A binder has to persuade a protein surface to give up its water, covering greasy side chains closely while finding partners for the polar groups it buries. Here the surface belongs to peptidase M15 from Bacteroidota, at a site made mostly of helix and loop, and the binder is a nanobody. Every structure and every effect on binding described here is computed rather than measured.

The target sequence is: MNMHLSTLQMLQQARTIAGIPFKINSGYRTKAHNAKVGGVKNSSHTRGYAIDIATTTATQPKIIAALRSAGFRRIGIYKSFVHADNDPSLPTPATWYY

The starting nanobody is: QVQLVETGGGLVQAGGSLRLSCATSGFTFSPTFVGWYRQAPGKERELVASILNEDMIAYADSVKGRFTISRDNAKNTISLEMNSLKPDDTAVYYCNIDNGLVVGSENWGQGTQVTVSS

A model of the two together, with the target as the first chain:
């Protein structure tokens, strides 16, 4: 199992809305890979609902707006990337910063 | 000038296997999501598999565990390995860019017919 099709379709809609290239830092992770990279247990990446998208200070607001418009309701905001997921098993909506 | 050429279809018995191939040209192949769609008589075209890379792959529920999508960026080709075929998989199969729109890009190939007999 890799990504949920609905999650990828939402990502594709976000890319179209934003009109700029998305560099994908991370998508589906096996539980082993998730542990290796220091991900949290039961990460939305291990269930195929999450994508990490590289951002700069200039691109981040546009990318976040596009992700929300496409339907992602869980957004994590980091200095150099944004996490987006639509994991139905996690509290929704949510926005967090690191 | 996007061109998409699907091959590999045919008539197979239920439980059989086929491997579809798609030659693409006229767009930047990487990093572009590409997918396989199918259209049965009287039904709308549906996306059955999409891929960007090995950790960005998705399948429709109806084909999960039976179909495998892959891509070869050096050859600009997309493949669909279809196993455990069922009569319900009978359709014309098309490859295209997956750009987040319901119907993909405006440029479609002729497709390749897959017919699964019981």
């Amino acid at each position: 199992m890799n990504m949920h099709l609905s999650t990828l379709q939402m990502l594709q809609q976000a890319r179209t809305i934003a009109g700029i290239p998305f560099k994908i830092n991370s998508g589906y992770r096996t539980k082993a890979h998730n542990a290796k990279v220091g991900g949290v247990k039961n990460s939305s990446h291990t269930r195929g609902y999450a994508i990490d998208i590289a951002t700069t200070t200039a691109t981040q607001p546009k990318i976040i707006a596009a992700l929300r418009s496409a339907g992602f309701r869980r957004i994590g905001i980091y200095k150099s990337f944004v996490h987006a997921d639509n994991d139905p098993s996690l509290p929704t909506p949510a926005t967090w910063y690191y | 000038q996007v061109q998409l050429v699907e091959t590999g279809g045919g008539l197979v018995q239920a439980g059989g296997s086929l491997r579809l191939s798609c030659a693409t040209s006229g767009f930047t192949f990487s990093p572009t999501f590409v997918g396989w769609y199918r259209q049965a008589p009287g039904k709308e075209r549906e996306l059955v598999a999409s891929i960007l890379n090995e950790d960005m792959i998705a399948y429709a529920d109806s084909v999960k565990g039976r179909f495998t999508i892959s891509r070869d960026n050096a050859k600009n080709t997309i493949s669909l390995e279809m196993n455990s075929l069922k009569p319900d998989d009978t359709a014309v199969y098309y490859c295209n860019i997956d750009n987040g729109l319901v119907v993909g890009s405006e440029n479609w190939g002729q497709g390749t017919q897959v017919t699964v007999s019981s």

Residues are numbered sequentially along each chain, without an antibody numbering scheme. At the outset, the binder's CDR2 loop lies against the target's N-terminal residues, while F33 in CDR1 and D98 in CDR3 meet a target helix. Each mutant is made from, and compared with, the best design so far, called the parent.

Does the binder bind the target better with M56I? No, it is predicted to bind far worse. In the parent, this CDR2 methionine nestles among the target's hydrophobic M3, L8, I24 and I51, whereas the mutant yields no reliable model of the complex. Isoleucine is also greasy, but it branches at the beta carbon, next to the backbone, and probably cannot follow the same path.

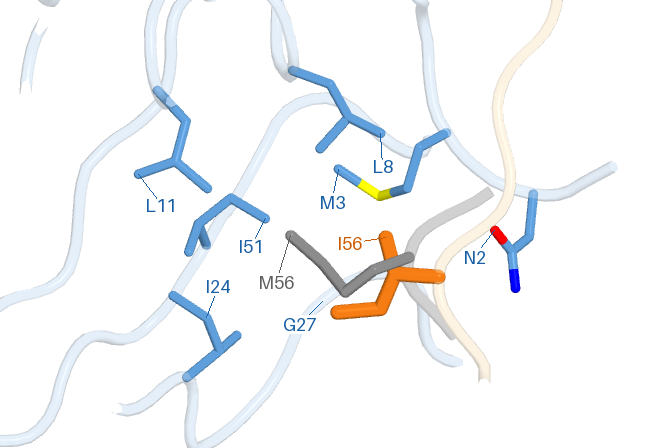
M56I near target M3, L8, I24 and I51, with the old side chain gray, the new one orange and target residues blue. Only one of the repeated predictions is pictured each time, with dashes for its possible hydrogen bonds; the description keeps to bonds found in a majority of the models.

How does Y59N alter the interaction between binder and target? It leaves the predicted interaction about the same. The CDR2 tyrosine only grazes target L5, and asparagine only grazes M3 and L5. A ring that buries so little apparently costs little to remove.

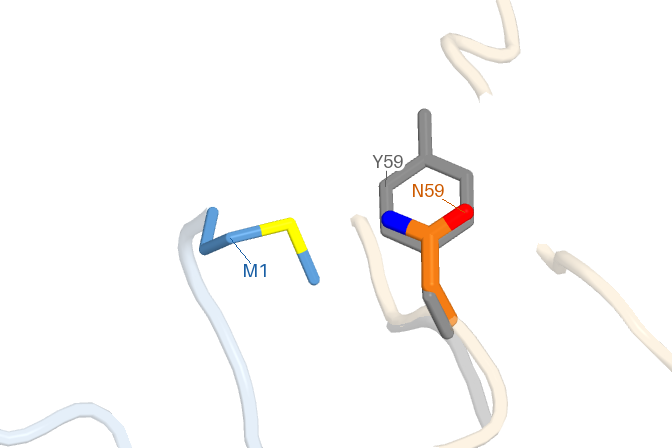
Y59N beside target M1.

Does F33W weaken the interaction? Yes, the predicted weakening is large. The parent's phenylalanine rests on L8, L11 and Q12 of the target helix, but with tryptophan no dependable binding pose emerges. Although the side chain remains aromatic, its larger double ring may not fit against the helix.

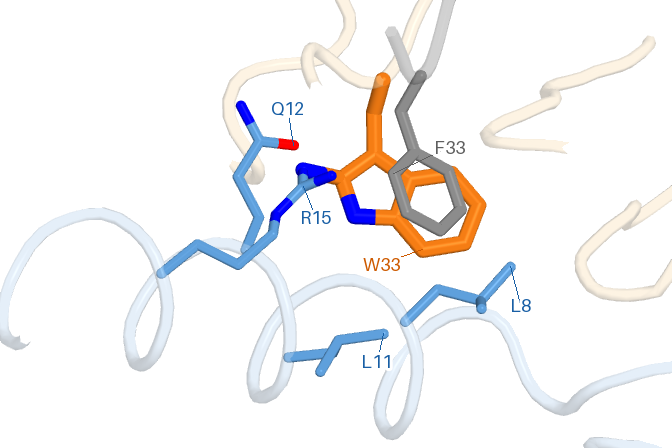
F33W with target L8, L11, Q12 and R15.

Would you expect S50E to help the binder engage the target? No, modelled engagement seems unaffected. The CDR2 serine has no lasting contact, while glutamate reaches far enough to hydrogen bond with target Q12. The binder's D98 and L101 also gain packing on target Q12 and G19, respectively. The cost of taking a carboxylate out of water may cancel these gains.

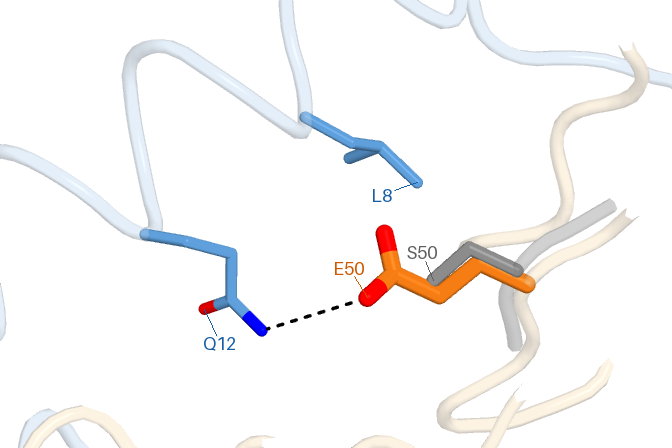
S50E with target L8 and Q12.

Is a colleague right to think that the D55E mutant binds more poorly than the parent? No, it is predicted to bind more strongly. Aspartate at this CDR2 position offers only a backbone-to-backbone hydrogen bond with target Y28. Glutamate keeps that bond, lies against G27 and Y28, and hydrogen bonds to S26 and the backbone of G27. Its extra methylene seems to bring this target loop within reach. D55E is carried forward into the new parent.

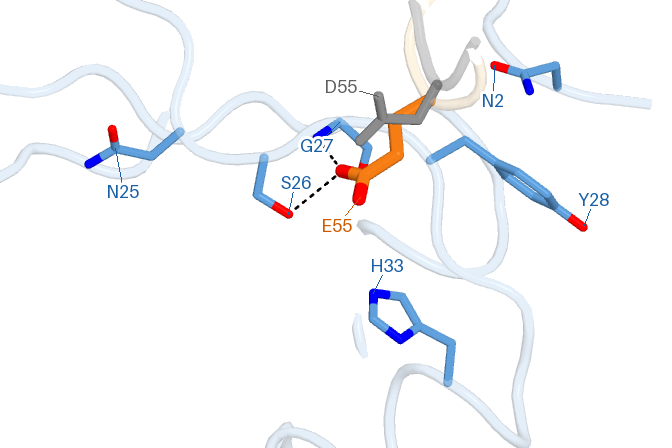
D55E with target S26, G27 and Y28.

Does the binder do better with E55T? No, its computed binding is worse. Threonine preserves the contacts with target G27 and Y28 but loses the hydrogen bond to S26. Like aspartate, it is shorter than glutamate, which suggests that reach matters here, though it does not show that this particular bond does.

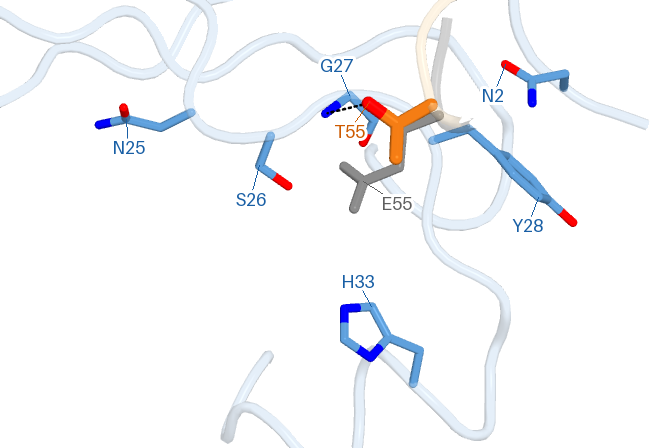
E55T with target S26, G27 and Y28.

What does M56V do to the interaction? The predicted interaction is greatly diminished. Methionine's packing against target M3, L8, I24 and I51 gives way to a complex that cannot be modelled with confidence. Valine shares isoleucine's beta branch and is smaller still, so hydrophobicity alone appears insufficient.

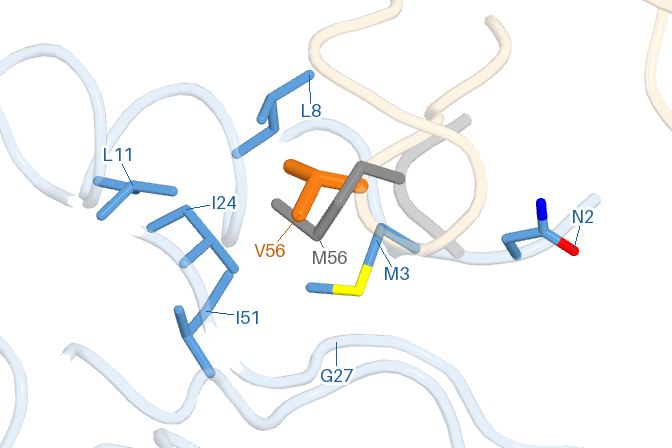
M56V with target M3, L8, I24 and I51.

Is the interaction weakened by F33I? Yes, it is predicted to be much weaker. Phenylalanine spans target L8, L11 and Q12, but isoleucine holds only L11. The binder's D98 backbone trades its hydrogen bond with target Q12 for one with R15, and binder E55 and L101 lose their contacts with target S26 and T16, respectively. Other new CDR3 contacts do not compensate. With both a larger and a smaller replacement faring badly, phenylalanine's size and flat shape seem to matter.

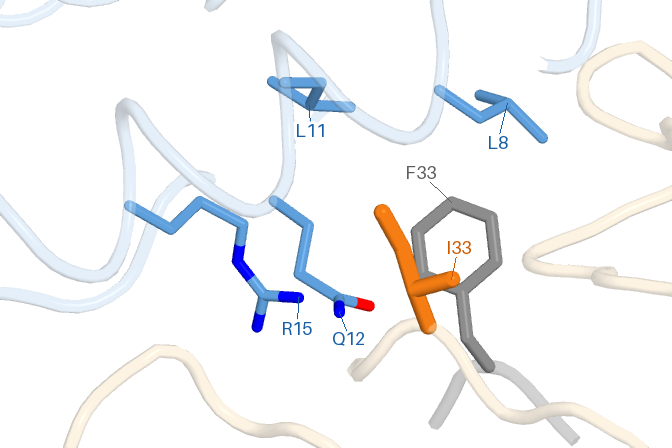
F33I with target L8, L11, Q12 and R15.

Should E55Q help the binder engage the target? No, predicted engagement is essentially unchanged, and glutamate stays. Glutamine gives up the hydrogen bonds to target S26 and G27, but still packs against G27, keeps the backbone pairing with Y28 and adds a bond to the Y28 backbone. Neither the charge nor the S26 bond therefore looks essential. A long polar side chain is what best distinguishes glutamate and glutamine from aspartate and threonine.

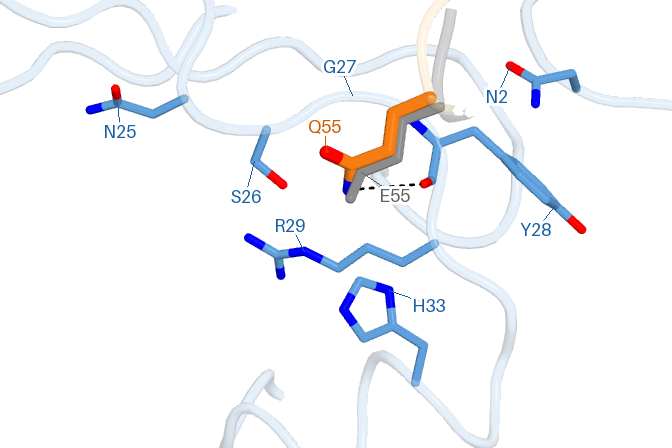
E55Q with target S26, G27, Y28 and R29.

Is it true, as a colleague suspects, that G100F binds more poorly than the parent? No, it is predicted to bind far more strongly. Glycine at this CDR3 position merely brushes target Q12. Phenylalanine packs against L11, R15, F22 and I24, and its backbone hydrogen bonds to R15 and the backbone of F22. The ring probably buries a hydrophobic patch that glycine cannot cover.

The whole binder also shifts. In its framework, Y37 now hydrogen bonds to target Q12, and L47 leans on target L5 and Q9. In exchange, binder F33 leaves target L11, and binder E54 and E55 lose their bonds to target N2 and S26, respectively. The gain may thus reflect the new pose as well as the ring. G100F joins D55E in the parent.

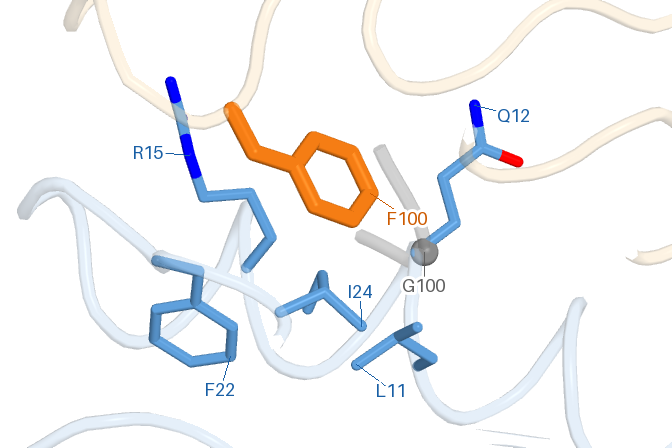
G100F with target L11, R15, F22 and I24, the old binder laid onto the new pose.

Does Y59F give better binding? No, predicted binding is about the same. The tyrosine now rests against target M1, and phenylalanine does likewise. The ring suffices for that contact, and the hydroxyl appears dispensable.

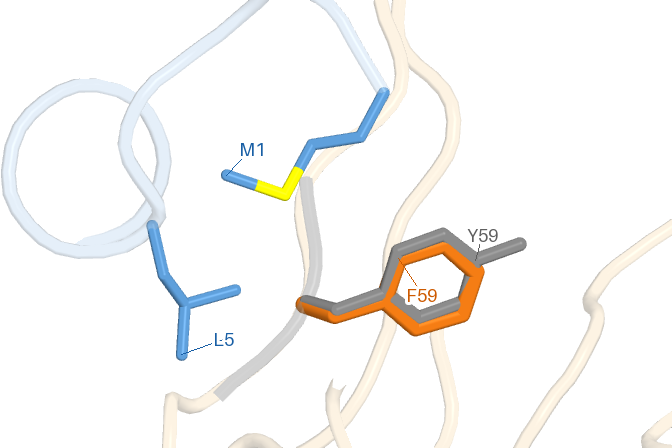
Y59F with target M1 and L5.

How does S30D change the interaction? The computed interaction is practically unaltered. Neither serine nor aspartate makes a persistent target contact from this CDR1 position, so the added charge presumably stays in water.

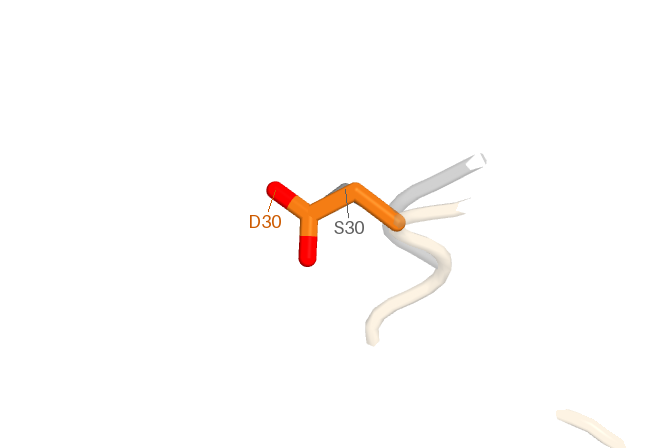
S30D, with no target residue close enough to be drawn.

Does F33D weaken the binder's hold on the target? Yes, the predicted hold is far weaker. In this parent, phenylalanine packs only against target Q12, yet aspartate leaves no credible pose. It removes the ring and puts a charge close to the target helix, either of which could be costly. A residue with little direct contact may still help seat the interface.

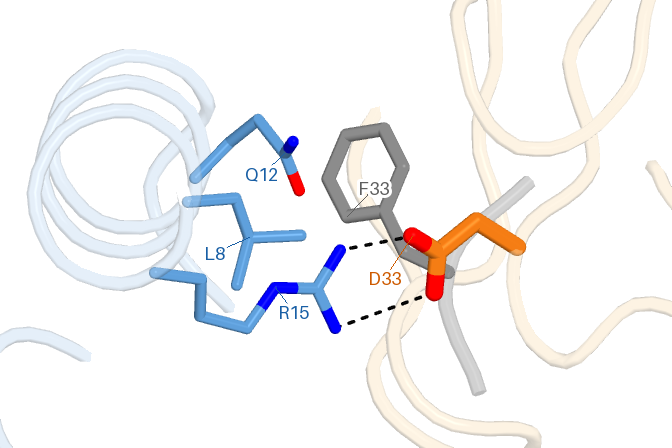
F33D with target L8, Q12 and R15.

Would you expect D98G to aid engagement? No, it is predicted to hinder it severely. The CDR3 aspartate forms a salt bridge with target R15, while glycine has no stable contact. The pose moves, separating binder F33 and Y37 from target Q12, and binder L47 from target Q9, although CDR2 regains contacts with target N2 and G27. The lost charge pair may contribute, as may a more flexible CDR3.

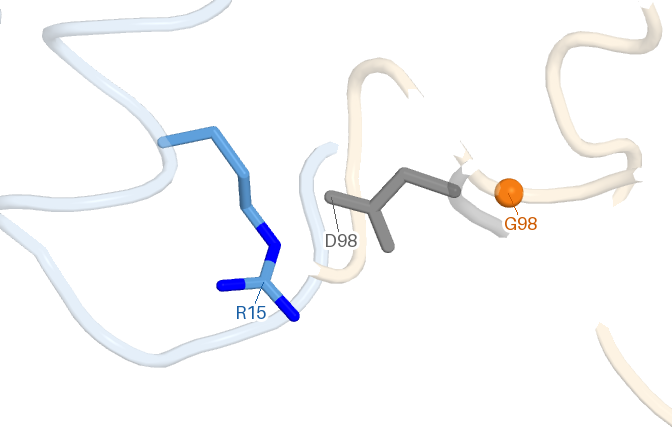
D98G beside target R15.

A colleague thinks that A58V binds more poorly than the parent; do you agree? Yes, the prediction supports your colleague by a wide margin. The CDR2 alanine tucks against target M3, H4, L5 and L8, and valine keeps all but H4. Contacts rearrange elsewhere, with binder F33 moving from target Q12 to I24, Y37 losing its bond to target Q12, and L47 leaving target Q9. The added bulk seems to wedge the binder out of its close fit.

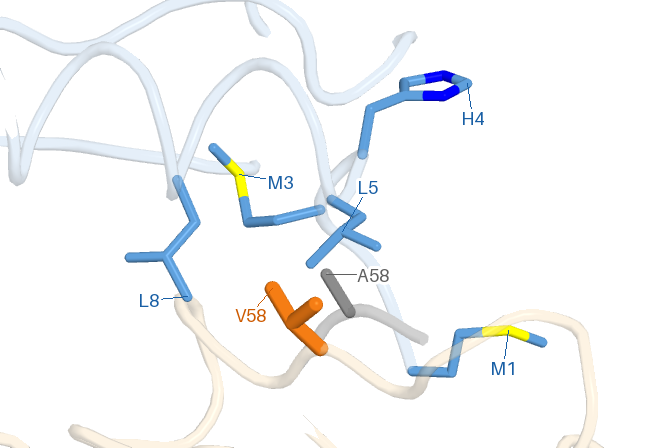
A58V with target M3, H4, L5 and L8.

Does the binder bind better with A58N? No, it is expected to bind far worse. Alanine's snug fit against target M3, H4, L5 and L8 is lost, with no trustworthy pose in its place. Asparagine is both larger and more polar, a likely mismatch for a tight, mostly hydrophobic spot.

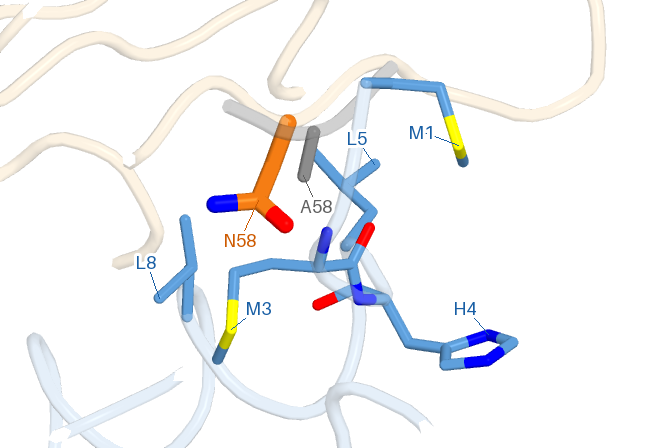
A58N with target M3, H4, L5 and L8, the mutant laid onto the parent's pose.

What effect does A58S have on the interaction? The modelled interaction is sharply diminished. Serine hydrogen bonds to the backbone of target M3 and L5 and packs against both, but loses alanine's contacts with H4 and L8. Binder L52 also leaves target I24, and binder I57 leaves target M1. Even a small hydroxyl that finds partners appears a poor exchange for close nonpolar packing.

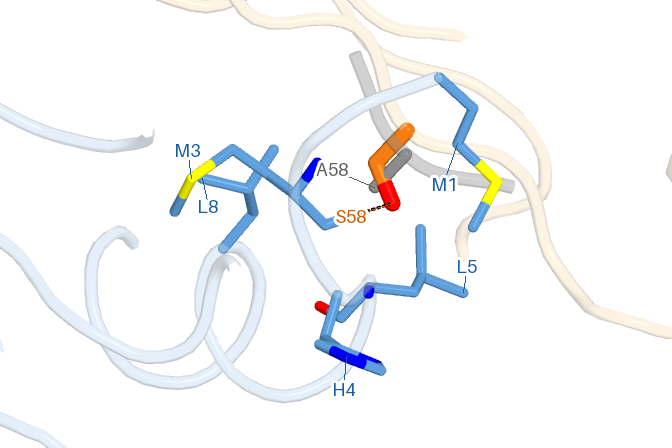
A58S with target M3, H4, L5 and L8.

Does M56L weaken the interaction? No, the predicted interaction is essentially unaffected, and methionine stays. In the present pose, methionine lies against target M3 and G27; leucine keeps both and adds Y28. Leucine branches farther from the backbone than isoleucine or valine, which may explain the tolerance, although those were tried in the earlier pose. The salt bridge between binder D98 and target R15 also disappears, so its loss alone may not explain the D98G result.

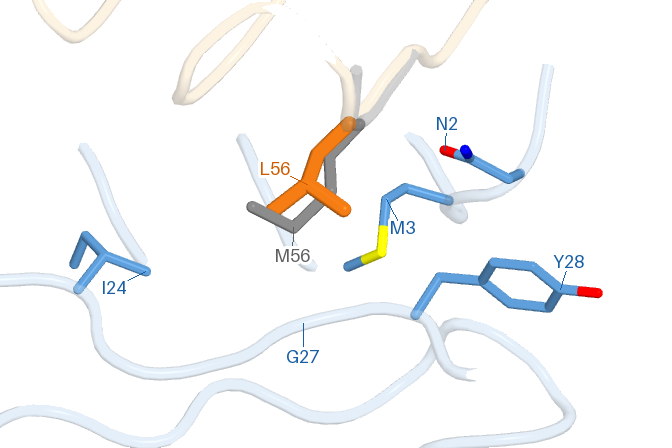
M56L with target M3, G27 and Y28.

Would you expect F29G to help the binder engage the target? Yes, it is predicted to help. Neither phenylalanine nor glycine at this CDR1 position touches the target consistently, so the contacts do not explain the gain. Glycine might let the loop settle differently, but that is conjecture. F29G is carried forward.

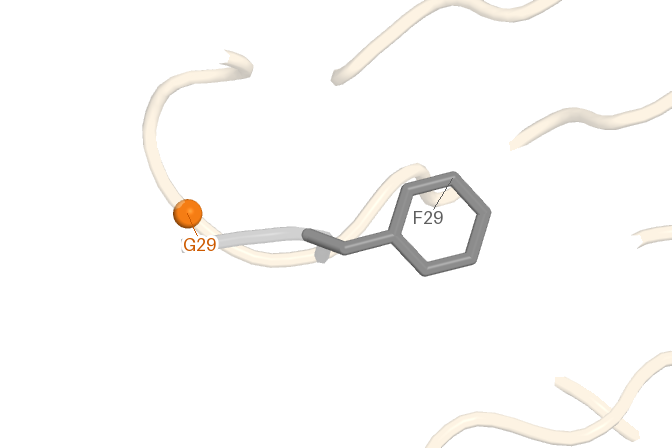
F29G, with the old binder laid onto the new pose and no target residue close enough to be drawn.

The best design overall combines F29G, D55E and G100F. It has a confidently modelled interface and is predicted to bind far better than the starting nanobody.

Its sequence is: QVQLVETGGGLVQAGGSLRLSCATSGFTGSPTFVGWYRQAPGKERELVASILNEEMIAYADSVKGRFTISRDNAKNTISLEMNSLKPDDTAVYYCNIDNFLVVGSENWGQGTQVTVSS

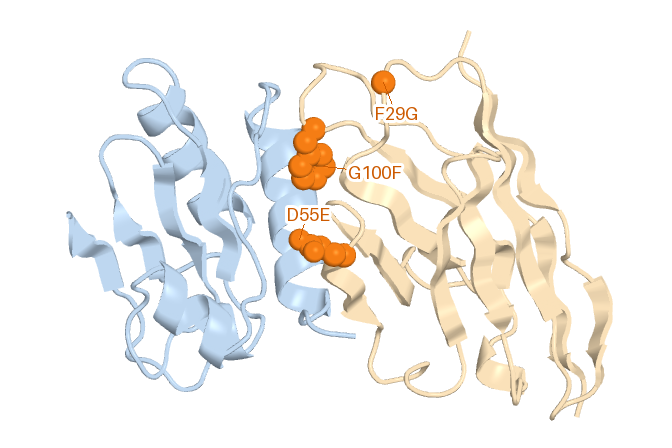
The final complex, with the target pale blue, the binder pale orange and side chains that differ from the start shown as orange spheres.

For this target, the predictions favor a binder that covers its hydrophobic surface with closely fitted side chains. In CDR3, that means phenylalanine at binder position 100, against target L11, R15, F22 and I24, and aspartate at 98, facing target R15. CDR1 keeps phenylalanine at 33, beside target Q12, while the framework's Y37 and L47 meet the same helix.

In CDR2, binder I57 pairs its backbone with target N2 and M3. Next to it, the predictions favor alanine at 58, against target M3, L5 and L8, and methionine or leucine at 56. Glutamate or glutamine suits 55 in the earlier pose, though in the final design E55 keeps only a backbone hydrogen bond to target N2. Binder positions 30, 50 and 59 tolerate the changes tried, and glycine is favored at 29 for reasons that remain unclear.

The predictions argue against beta branching at 56, added bulk or polarity at 58, short side chains at 55, glycine at 98, and tryptophan, isoleucine or aspartate at 33. They favor shape and nonpolar fit over simply adding hydrogen bonds.